The target is a cellulose binding domain-containing protein from Glycomyces, and the sequence used here may be just one domain of it.

Target sequence: MLTQTNTDPSCGDGEEPTEPPTTTPPPTGDGCTAAVTVTGDWGSGWQGRVDVTAGASALNGWSLTWTWPASQQVTSAWNADWSQSGAAVTAADVGWNGAVAAGQSREAFGFIASGPATAPQVTCSAA

The site is a face of strands and adjoining loops, with the target tryptophans W42, W78 and W96 among polar and charged residues. The binder, a 90-residue minibinder, meets it mainly through its second and third helices.

Starting design: SPHRERFLRIVKGDGVRDPPLFMRAHDDALVETLERFARRGDDRAIDELIRANSRFARAWNRFTKRGMTDPDALAELIRKAEELARVAAQ

Here is the predicted structure of the unmutated complex.
Amino acid sequence: MLTQTNTDPSCGDGEEPTEPPTTTPPPTGDGCTAAVTVTGDWGSGWQGRVDVTAGASALNGWSLTWTWPASQQVTSAWNADWSQSGAAVTAADVGWNGAVAAGQSREAFGFIASGPATAPQVTCSAA
Amino acid sequence: SPHRERFLRIVKGDGVRDPPLFMRAHDDALVETLERFARRGDDRAIDELIRANSRFARAWNRFTKRGMTDPDALAELIRKAEELARVAAQ
Repeated sequence: MLTQTNTDPSCGDGEEPTEPPTTTPPPTGDGCTAAVTVTGDWGSGWQGRVDVTAGASALNGWSLTWTWPASQQVTSAWNADWSQSGAAVTAADVGWNGAVAAGQSREAFGFIASGPATAPQVTCSAA
Repeated sequence: SPHRERFLRIVKGDGVRDPPLFMRAHDDALVETLERFARRGDDRAIDELIRANSRFARAWNRFTKRGMTDPDALAELIRKAEELARVAAQ
């Protein structure tokens, strides 16, 4: 009995293909990820946009932290309850923008900062 | 002034109708205005706009945290929007 294993029926019960490896970065927080995009830079200051992505479960609130790599200071922010102490920044949703459907992203909030226009590594936690 | 009108969308009810769309439009207007002031070297207008935007942002957060139905919070938000718009028109 040789070579009996190469006959495949044409029936449609083939396996679902496994999704290829994701190009999305692994989550850096508890149940969500977040990223900063530099959206404007006028020399003496710059604007960032923070996007939040829900993991496998929907978010009903989010909390973010990051540490500035240099001398950045948040001078203004909107759509977040935020603070900065030294290089450490914290931000949380303000209610209406805390819901993110599973696997989806939303624009979370915007800010203006002084110092170098550099996107930090952000840690996201579901509230 | 067209610069002014970009910051008065809340007076027209846009922020209540679609907050995510309002937020994107606000962010775009803010960057464009700050870049305009920067191109002309107007550091004082930049600082003034950032402060006016901070006051607007606090009013917006308060209004939205109250379910977008509190008339006193809305009146304050409109007042901050008008101040921001006036500064942006400089």

None of these binders has been made or assayed, so every structure and outcome is computed.

## Trial 1

After L34I+S54G+T64E, how well is the binder predicted to bind?

Result: Far less well than the starting design, with no reliable pose. Originally, binder L34 rests on target W42, S54 grazes target T75 and S76, and T64 lies against target W96. A charge beside a tryptophan, or a flexible glycine within a helix, could be costly, but the effects cannot be separated.

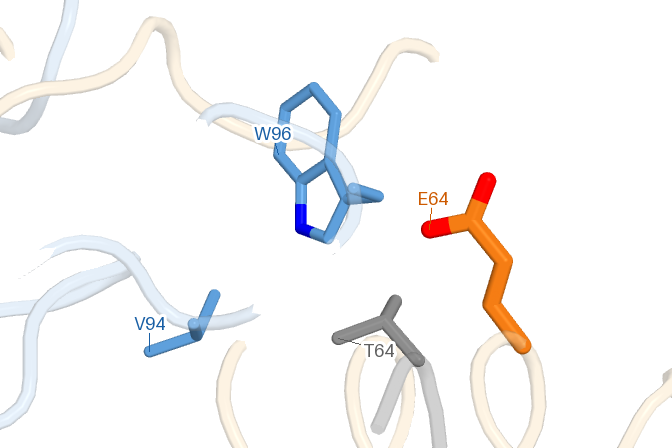
T64E near target V94 and W96, with the variant laid onto the earlier pose (old side chain gray, new orange, target residues blue). Dashes in these pictures mark polar contacts in a single prediction; the text follows the consensus of the predictions, so the two can differ.

## Trial 2

Is M23L+R24E predicted to gain affinity?

Result: No, predicted affinity falls sharply, and the model finds no convincing placement. Before the change, binder M23 lies against target N79, E107 and F109, and R24 forms a salt bridge with target E107. Reversing that charge plausibly turns attraction into repulsion.

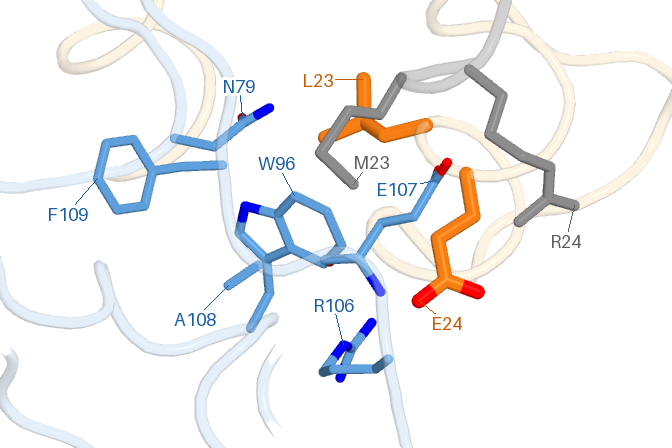
M23L+R24E near target N79, E107 and F109, with the variant laid onto the earlier pose.

## Trial 3

How does L30M+L74Y rank against the starting design in predicted binding?

Result: Above it, and both mutations carry forward. Binder L30 sits against target W78 and I112, whereas M30 only brushes target Q47 and I112. Position 74, in the fourth helix, makes no lasting contact either way. The gain may lie with neighbors: binder V31 adds a backbone hydrogen bond to target Q47, while L34 reaches target I112 and I50 reaches target T75.

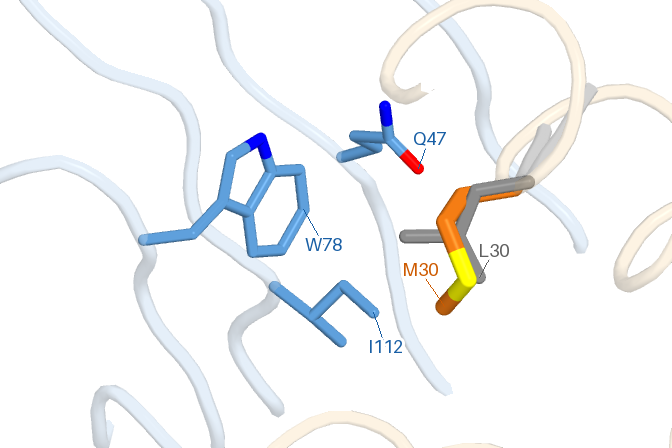
L30M with target Q47, W78 and I112.

## Trial 4

If only gains in predicted binding count, does A38S+I50L+K65Q qualify?

Result: It doesn't; predicted binding goes down steeply. Binder S38 stays against target W42 and adds a hydrogen bond to its backbone. However, L50 keeps only target I112, giving up T75, and Q65 cannot maintain the lysine's salt bridge with target D81. Binder V31 and N53 also lose hydrogen bonds, so the new bond seems poor compensation.

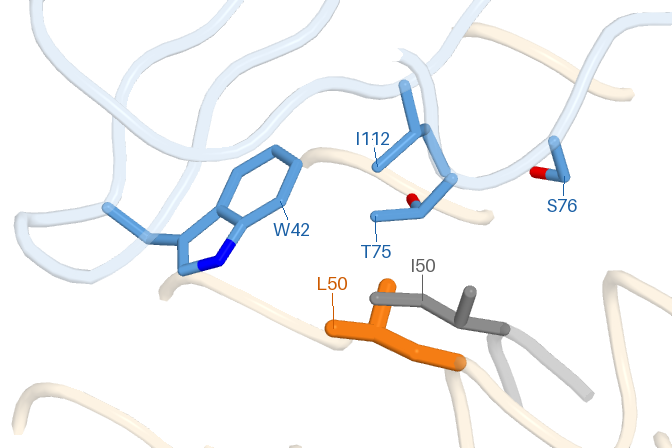
I50L with target W42, T75, S76 and I112.

## Trial 5

Should D27N+M30S+I46F be avoided?

Result: Yes, predicted binding drops a long way. Binder N27 still hydrogen-bonds to target W78 and removes a negative charge near target E107, but its backbone bond to target Q47 disappears. The short S30 loses methionine's light contacts, while F46 settles against target W42. Binder V31 also loses its bond to Q47, suggesting that the middle of the interface loosens.

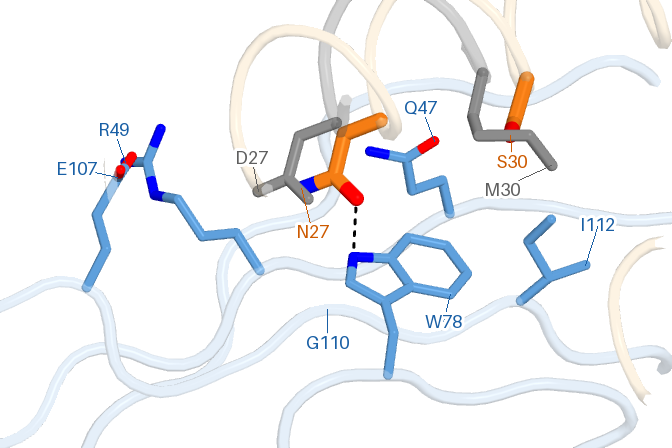
D27N+M30S with target Q47, W78, E107 and I112.

## Trial 6

After R24D+D27N+I50M, what happens to predicted binding?

Result: It is far weaker than in the best design so far. Binder D24 replaces the salt bridge to target E107 with a like charge, a probable penalty. N27 again lacks the backbone bond to target Q47, and M50 trades target I112 for W42.

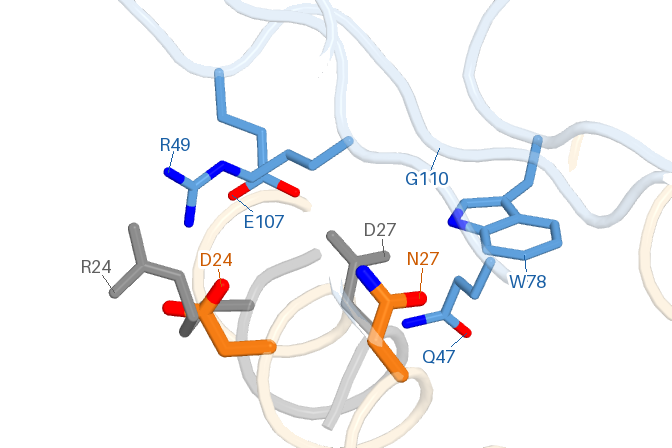
R24D+D27N with target Q47, W78 and E107.

## Trial 7

Is A38G+S54T predicted to raise affinity?

Result: Yes, predicted affinity improves, and both mutations are kept. Binder G38 makes less contact with target W42 than alanine does, while binder I46 now rests on that ring, perhaps because there is more room. T54 retains the hydrogen bond to target S76 but loses serine's bond to the backbone of target T75. Neither mutation can be credited alone.

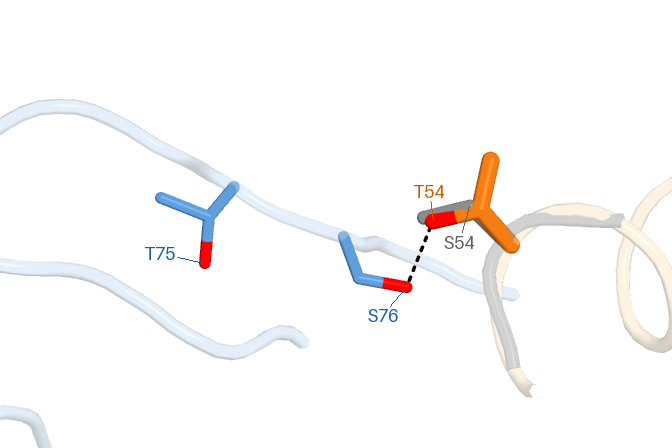
S54T with target T75 and S76.

## Trial 8

Where does E35R+T54Y rank in predicted binding?

Result: Far below the best design so far. Binder E35 hydrogen-bonds to the backbone of target D41, whereas R35 bonds to that of target T39. Y54 loses the bond to target S76 and only skims target T75, S76 and W82. Tyrosine probably carries its hydroxyl too far from the helix to replace threonine's.

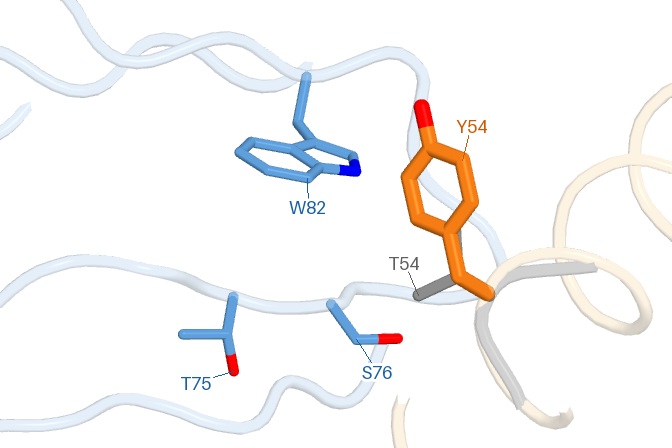
T54Y with target T75, S76 and W82.

## Trial 9

Does T54S+N61S qualify as an improvement in predicted binding?

Result: It doesn't; predicted binding goes down. Binder S54 still hydrogen-bonds to target S76, but S61 loses asparagine's bond to the backbone of target N79, presumably being too short. Binder L34, I50 and N53 also shed contacts, so the loss extends beyond the mutated positions.

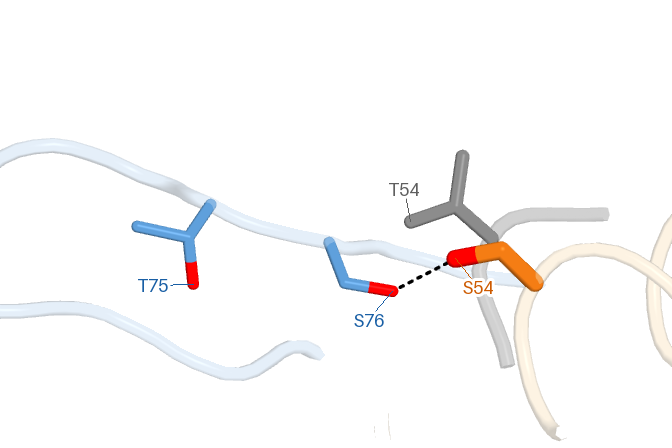
T54S with target T75 and S76.

## Trial 10

Is H26E+L34I+N53Q a combination to avoid?

Result: Yes, predicted binding drops heavily, leaving no dependable pose. In the best design so far, binder H26 and N53 both lie against target W78, N53 hydrogen-bonds to target S76, and L34 covers target W42 and I112. Changing all three may disturb the fit around both tryptophans. L34I also features in trial 1, but never alone.

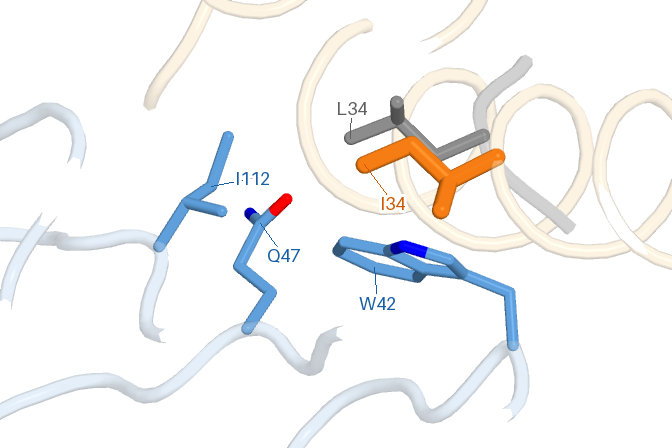
L34I near target W42, Q47 and I112, with the variant laid onto the earlier pose.

## Trial 11

After V31P+E35D+K65E, how well is the binder expected to bind?

Result: Far less well than before, and the pose shifts. Binder V31 nestles against target T39, G40 and Q47, whereas P31 only grazes Q47 and may distort the helix. The shorter D35 loses the bond to the backbone of target D41. E65 gives up target V94 and the salt bridge to target D81, whose charge it now shares.

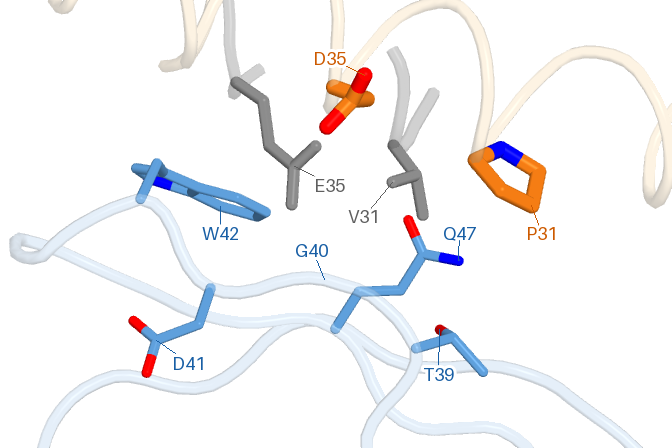
V31P+E35D with target T39, G40, D41 and Q47.

## Trial 12

Does V31I+A57S+N61S bring a predicted gain in affinity?

Result: No, it greatly reduces predicted affinity. Binder I31 keeps target T39 and Q47 but loses G40 and the backbone bond to Q47, so one extra carbon may be too much here. S57 still touches target W78, though a polar group may suit that ring less well than alanine. S61 again loses the bond to target N79.

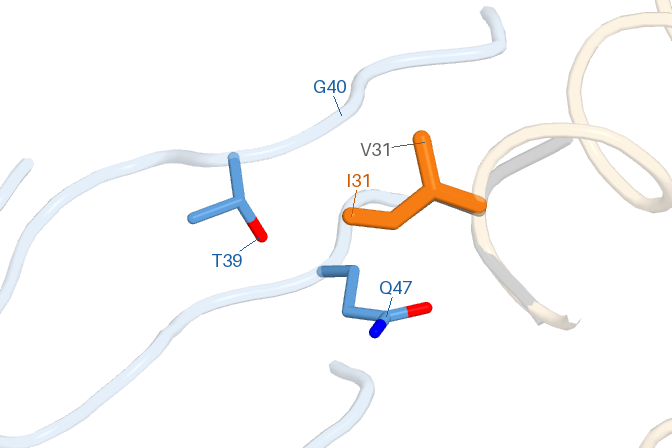
V31I with target T39, G40 and Q47.

## Trial 13

How does P19E+P20I rank in predicted binding?

Result: Far below the best design so far. Both binder prolines lie against target W96. E19 keeps that contact, but I20 makes no lasting one, and binder I50 and N53 lose contacts farther away. Proline rings stack well on aromatics and stiffen the start of a helix, so either role may be missed.

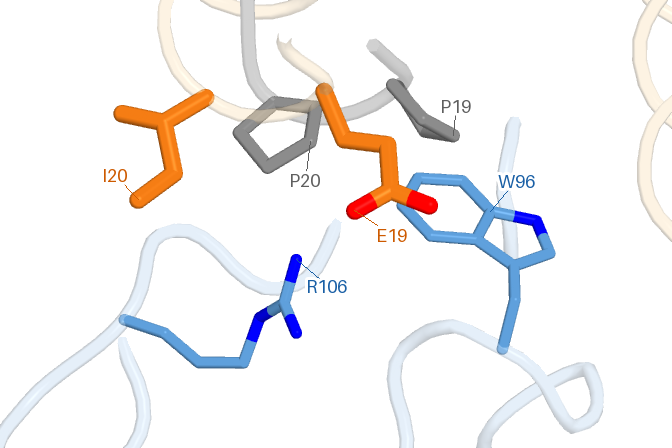
P19E+P20I with target W96 and R106.

## Trial 14

If only gains in predicted binding count, does P20D+M23Q+M30L make the cut?

Result: It does; predicted binding goes up, and all three mutations carry forward. Binder D20 stays against target W96 and adds a salt bridge with target R106. Q23 exchanges methionine's packing for hydrogen bonds to target N79 and the backbone of E107. L30, the starting residue restored, fits against target Q47, W78 and I112. Matching polar partners while filling a nonpolar patch plausibly explains the joint gain.

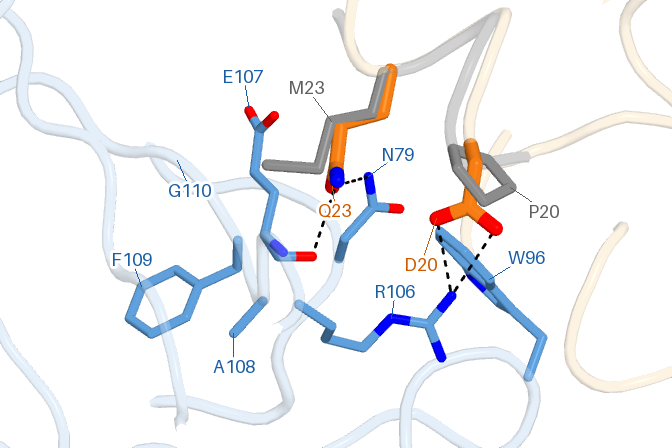
P20D+M23Q with target N79, W96, R106 and E107.

## Trial 15

Should L34Q+I50K be avoided?

Result: Yes, predicted binding drops. Binder L34 and I50 both contact target I112, and neither replacement does: Q34 keeps only target W42, and K50 moves to target T75. Polar side chains probably make poor partners for this hydrophobic patch.

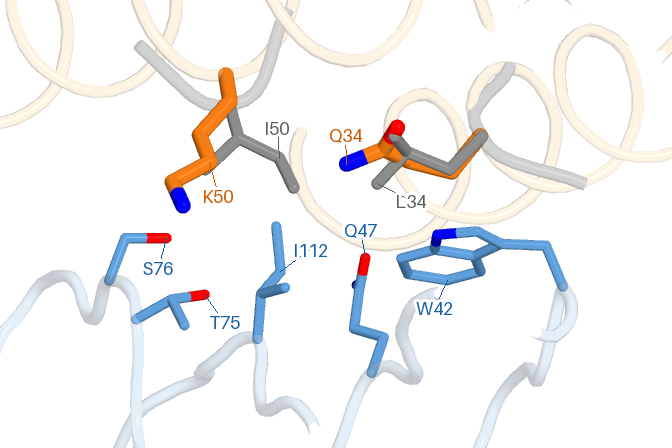
L34Q+I50K with target W42, T75 and I112.

## Trial 16

After R24K+L34M, how well is the binder predicted to bind?

Result: Less well than before. Binder K24 keeps the positive charge but loses the salt bridge to target E107, and neighboring Q23 loses both hydrogen bonds. M34 touches target W42 but not I112. Even conservative changes seem to miss the reach of arginine and the shape of leucine.

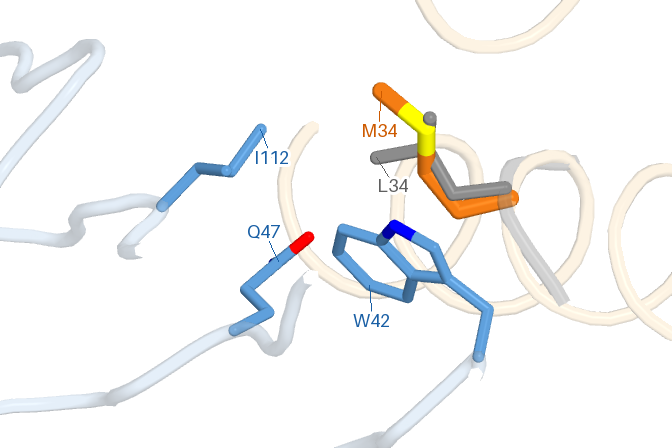
L34M with target W42, Q47 and I112.

## Trial 17

Is D20W+R24K predicted to gain affinity?

Result: No, it reduces predicted affinity. Binder W20 spreads across target W96, N97, R106 and E107 but cannot form aspartate's salt bridge with R106. K24 again only brushes target E107. The broader contact apparently does not make up for the lost charge pairs.

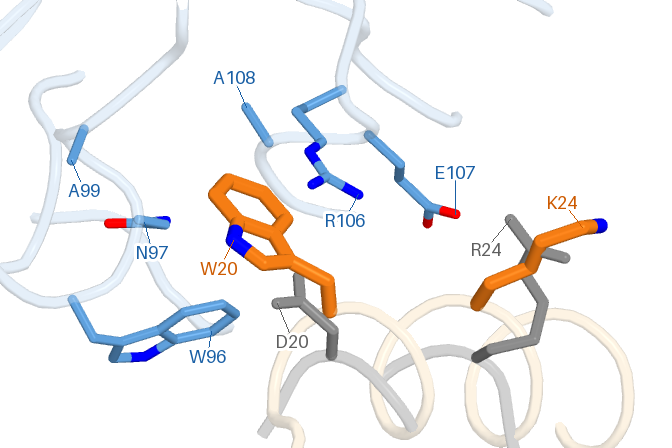
D20W+R24K with target W96, N97, R106 and E107.

## Trial 18

Where does D20P+Q23F+R24Y rank in predicted binding?

Result: Far below the best design so far. The salt bridges to target R106 and E107 vanish, along with binder Q23's hydrogen bonds, and none of the replacements holds a lasting contact. Binder P19 also leaves target W96, suggesting that this end of the helix comes away without its polar links.

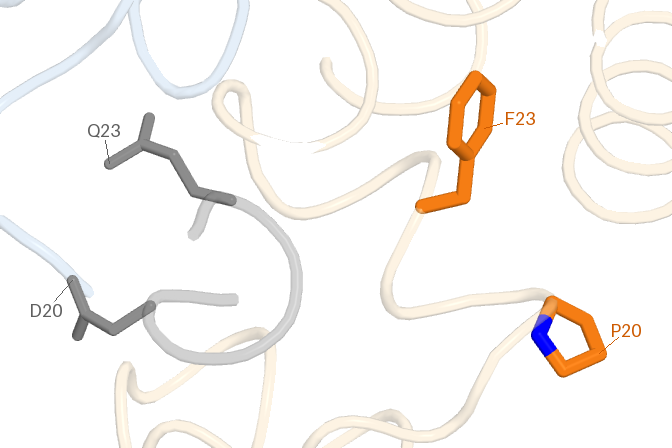
D20P+Q23F, with the old binder laid onto the new pose and no target residue close enough to be drawn.

## Trial 19

Does A57V+K65M+M68H qualify as an improvement in predicted binding?

Result: It doesn't; predicted binding goes down. Binder V57 still meets target W78, but the uncharged M65 loses both target D81 and V94. H68, in a loop, only skims target W96, where methionine rests firmly. As in trials 4 and 11, the missing lysine salt bridge is a plausible contributor.

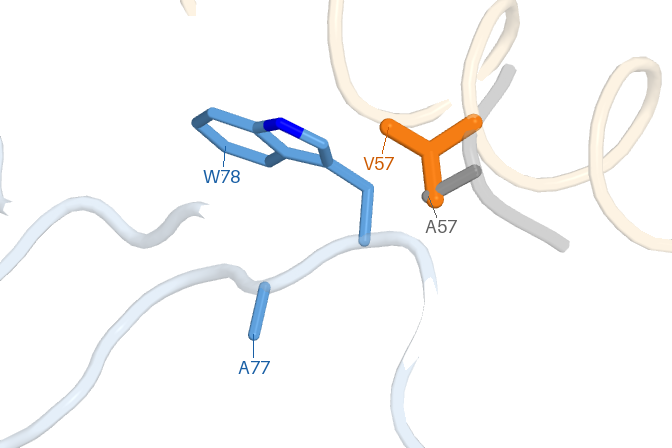
A57V with target A77 and W78.

## What the target wants

The best design overall comes from trial 14 and differs from the start by P20D+M23Q+A38G+S54T+L74Y. It is predicted to bind far better than the starting design, with a confidently modelled interface.

Final design: SPHRERFLRIVKGDGVRDPDLFQRAHDDALVETLERFGRRGDDRAIDELIRANTRFARAWNRFTKRGMTDPDAYAELIRKAEELARVAAQ

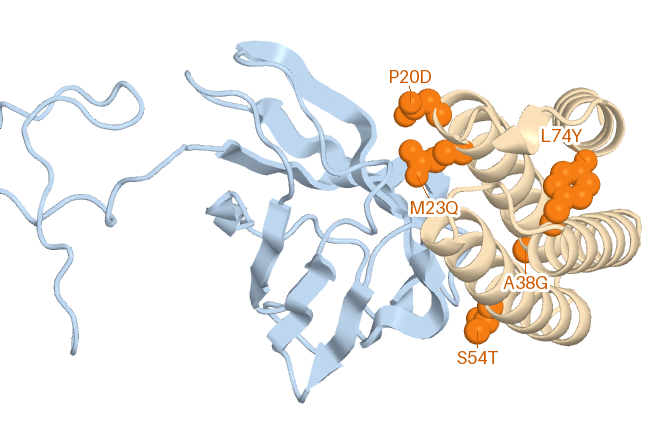
The whole final complex, with the target pale blue, the binder pale orange and the side chains that differ from the start as orange spheres.

Because mutations always come in groups, the preferences at single positions are inferences. The predictions favor close packing around all three target tryptophans. Binder H26, D27, L30, N53, A57 and W60 surround target W78, with D27 also hydrogen-bonding to it. Binder L34 and I46 meet target W42, helped perhaps by a tiny residue at binder position 38. Binder P19, D20, T64 and M68 lie against target W96. Target I112 appears to want branched hydrophobic partners, as binder L30, L34 and I50 provide, and binder V31 suits the spot by target G40 and Q47.

Around this packing, the predictions favor three salt bridges: binder D20 to target R106, binder R24 to target E107, and binder K65 to target D81. They also favor polar side chains of the right length, with binder Q23 bonding to target N79 and E107, binder E35 to the backbone of target D41, and binder N53 and T54 to target S76.

The changes they disfavor are acidic residues at binder positions 24 and 65, polar residues facing target I112, proline at binder position 31 and a bulky ring at 54. Even close substitutes such as R24K, D27N, V31I and L34I appear only in variants predicted to bind less well, so shape and reach seem to matter as much as chemical class.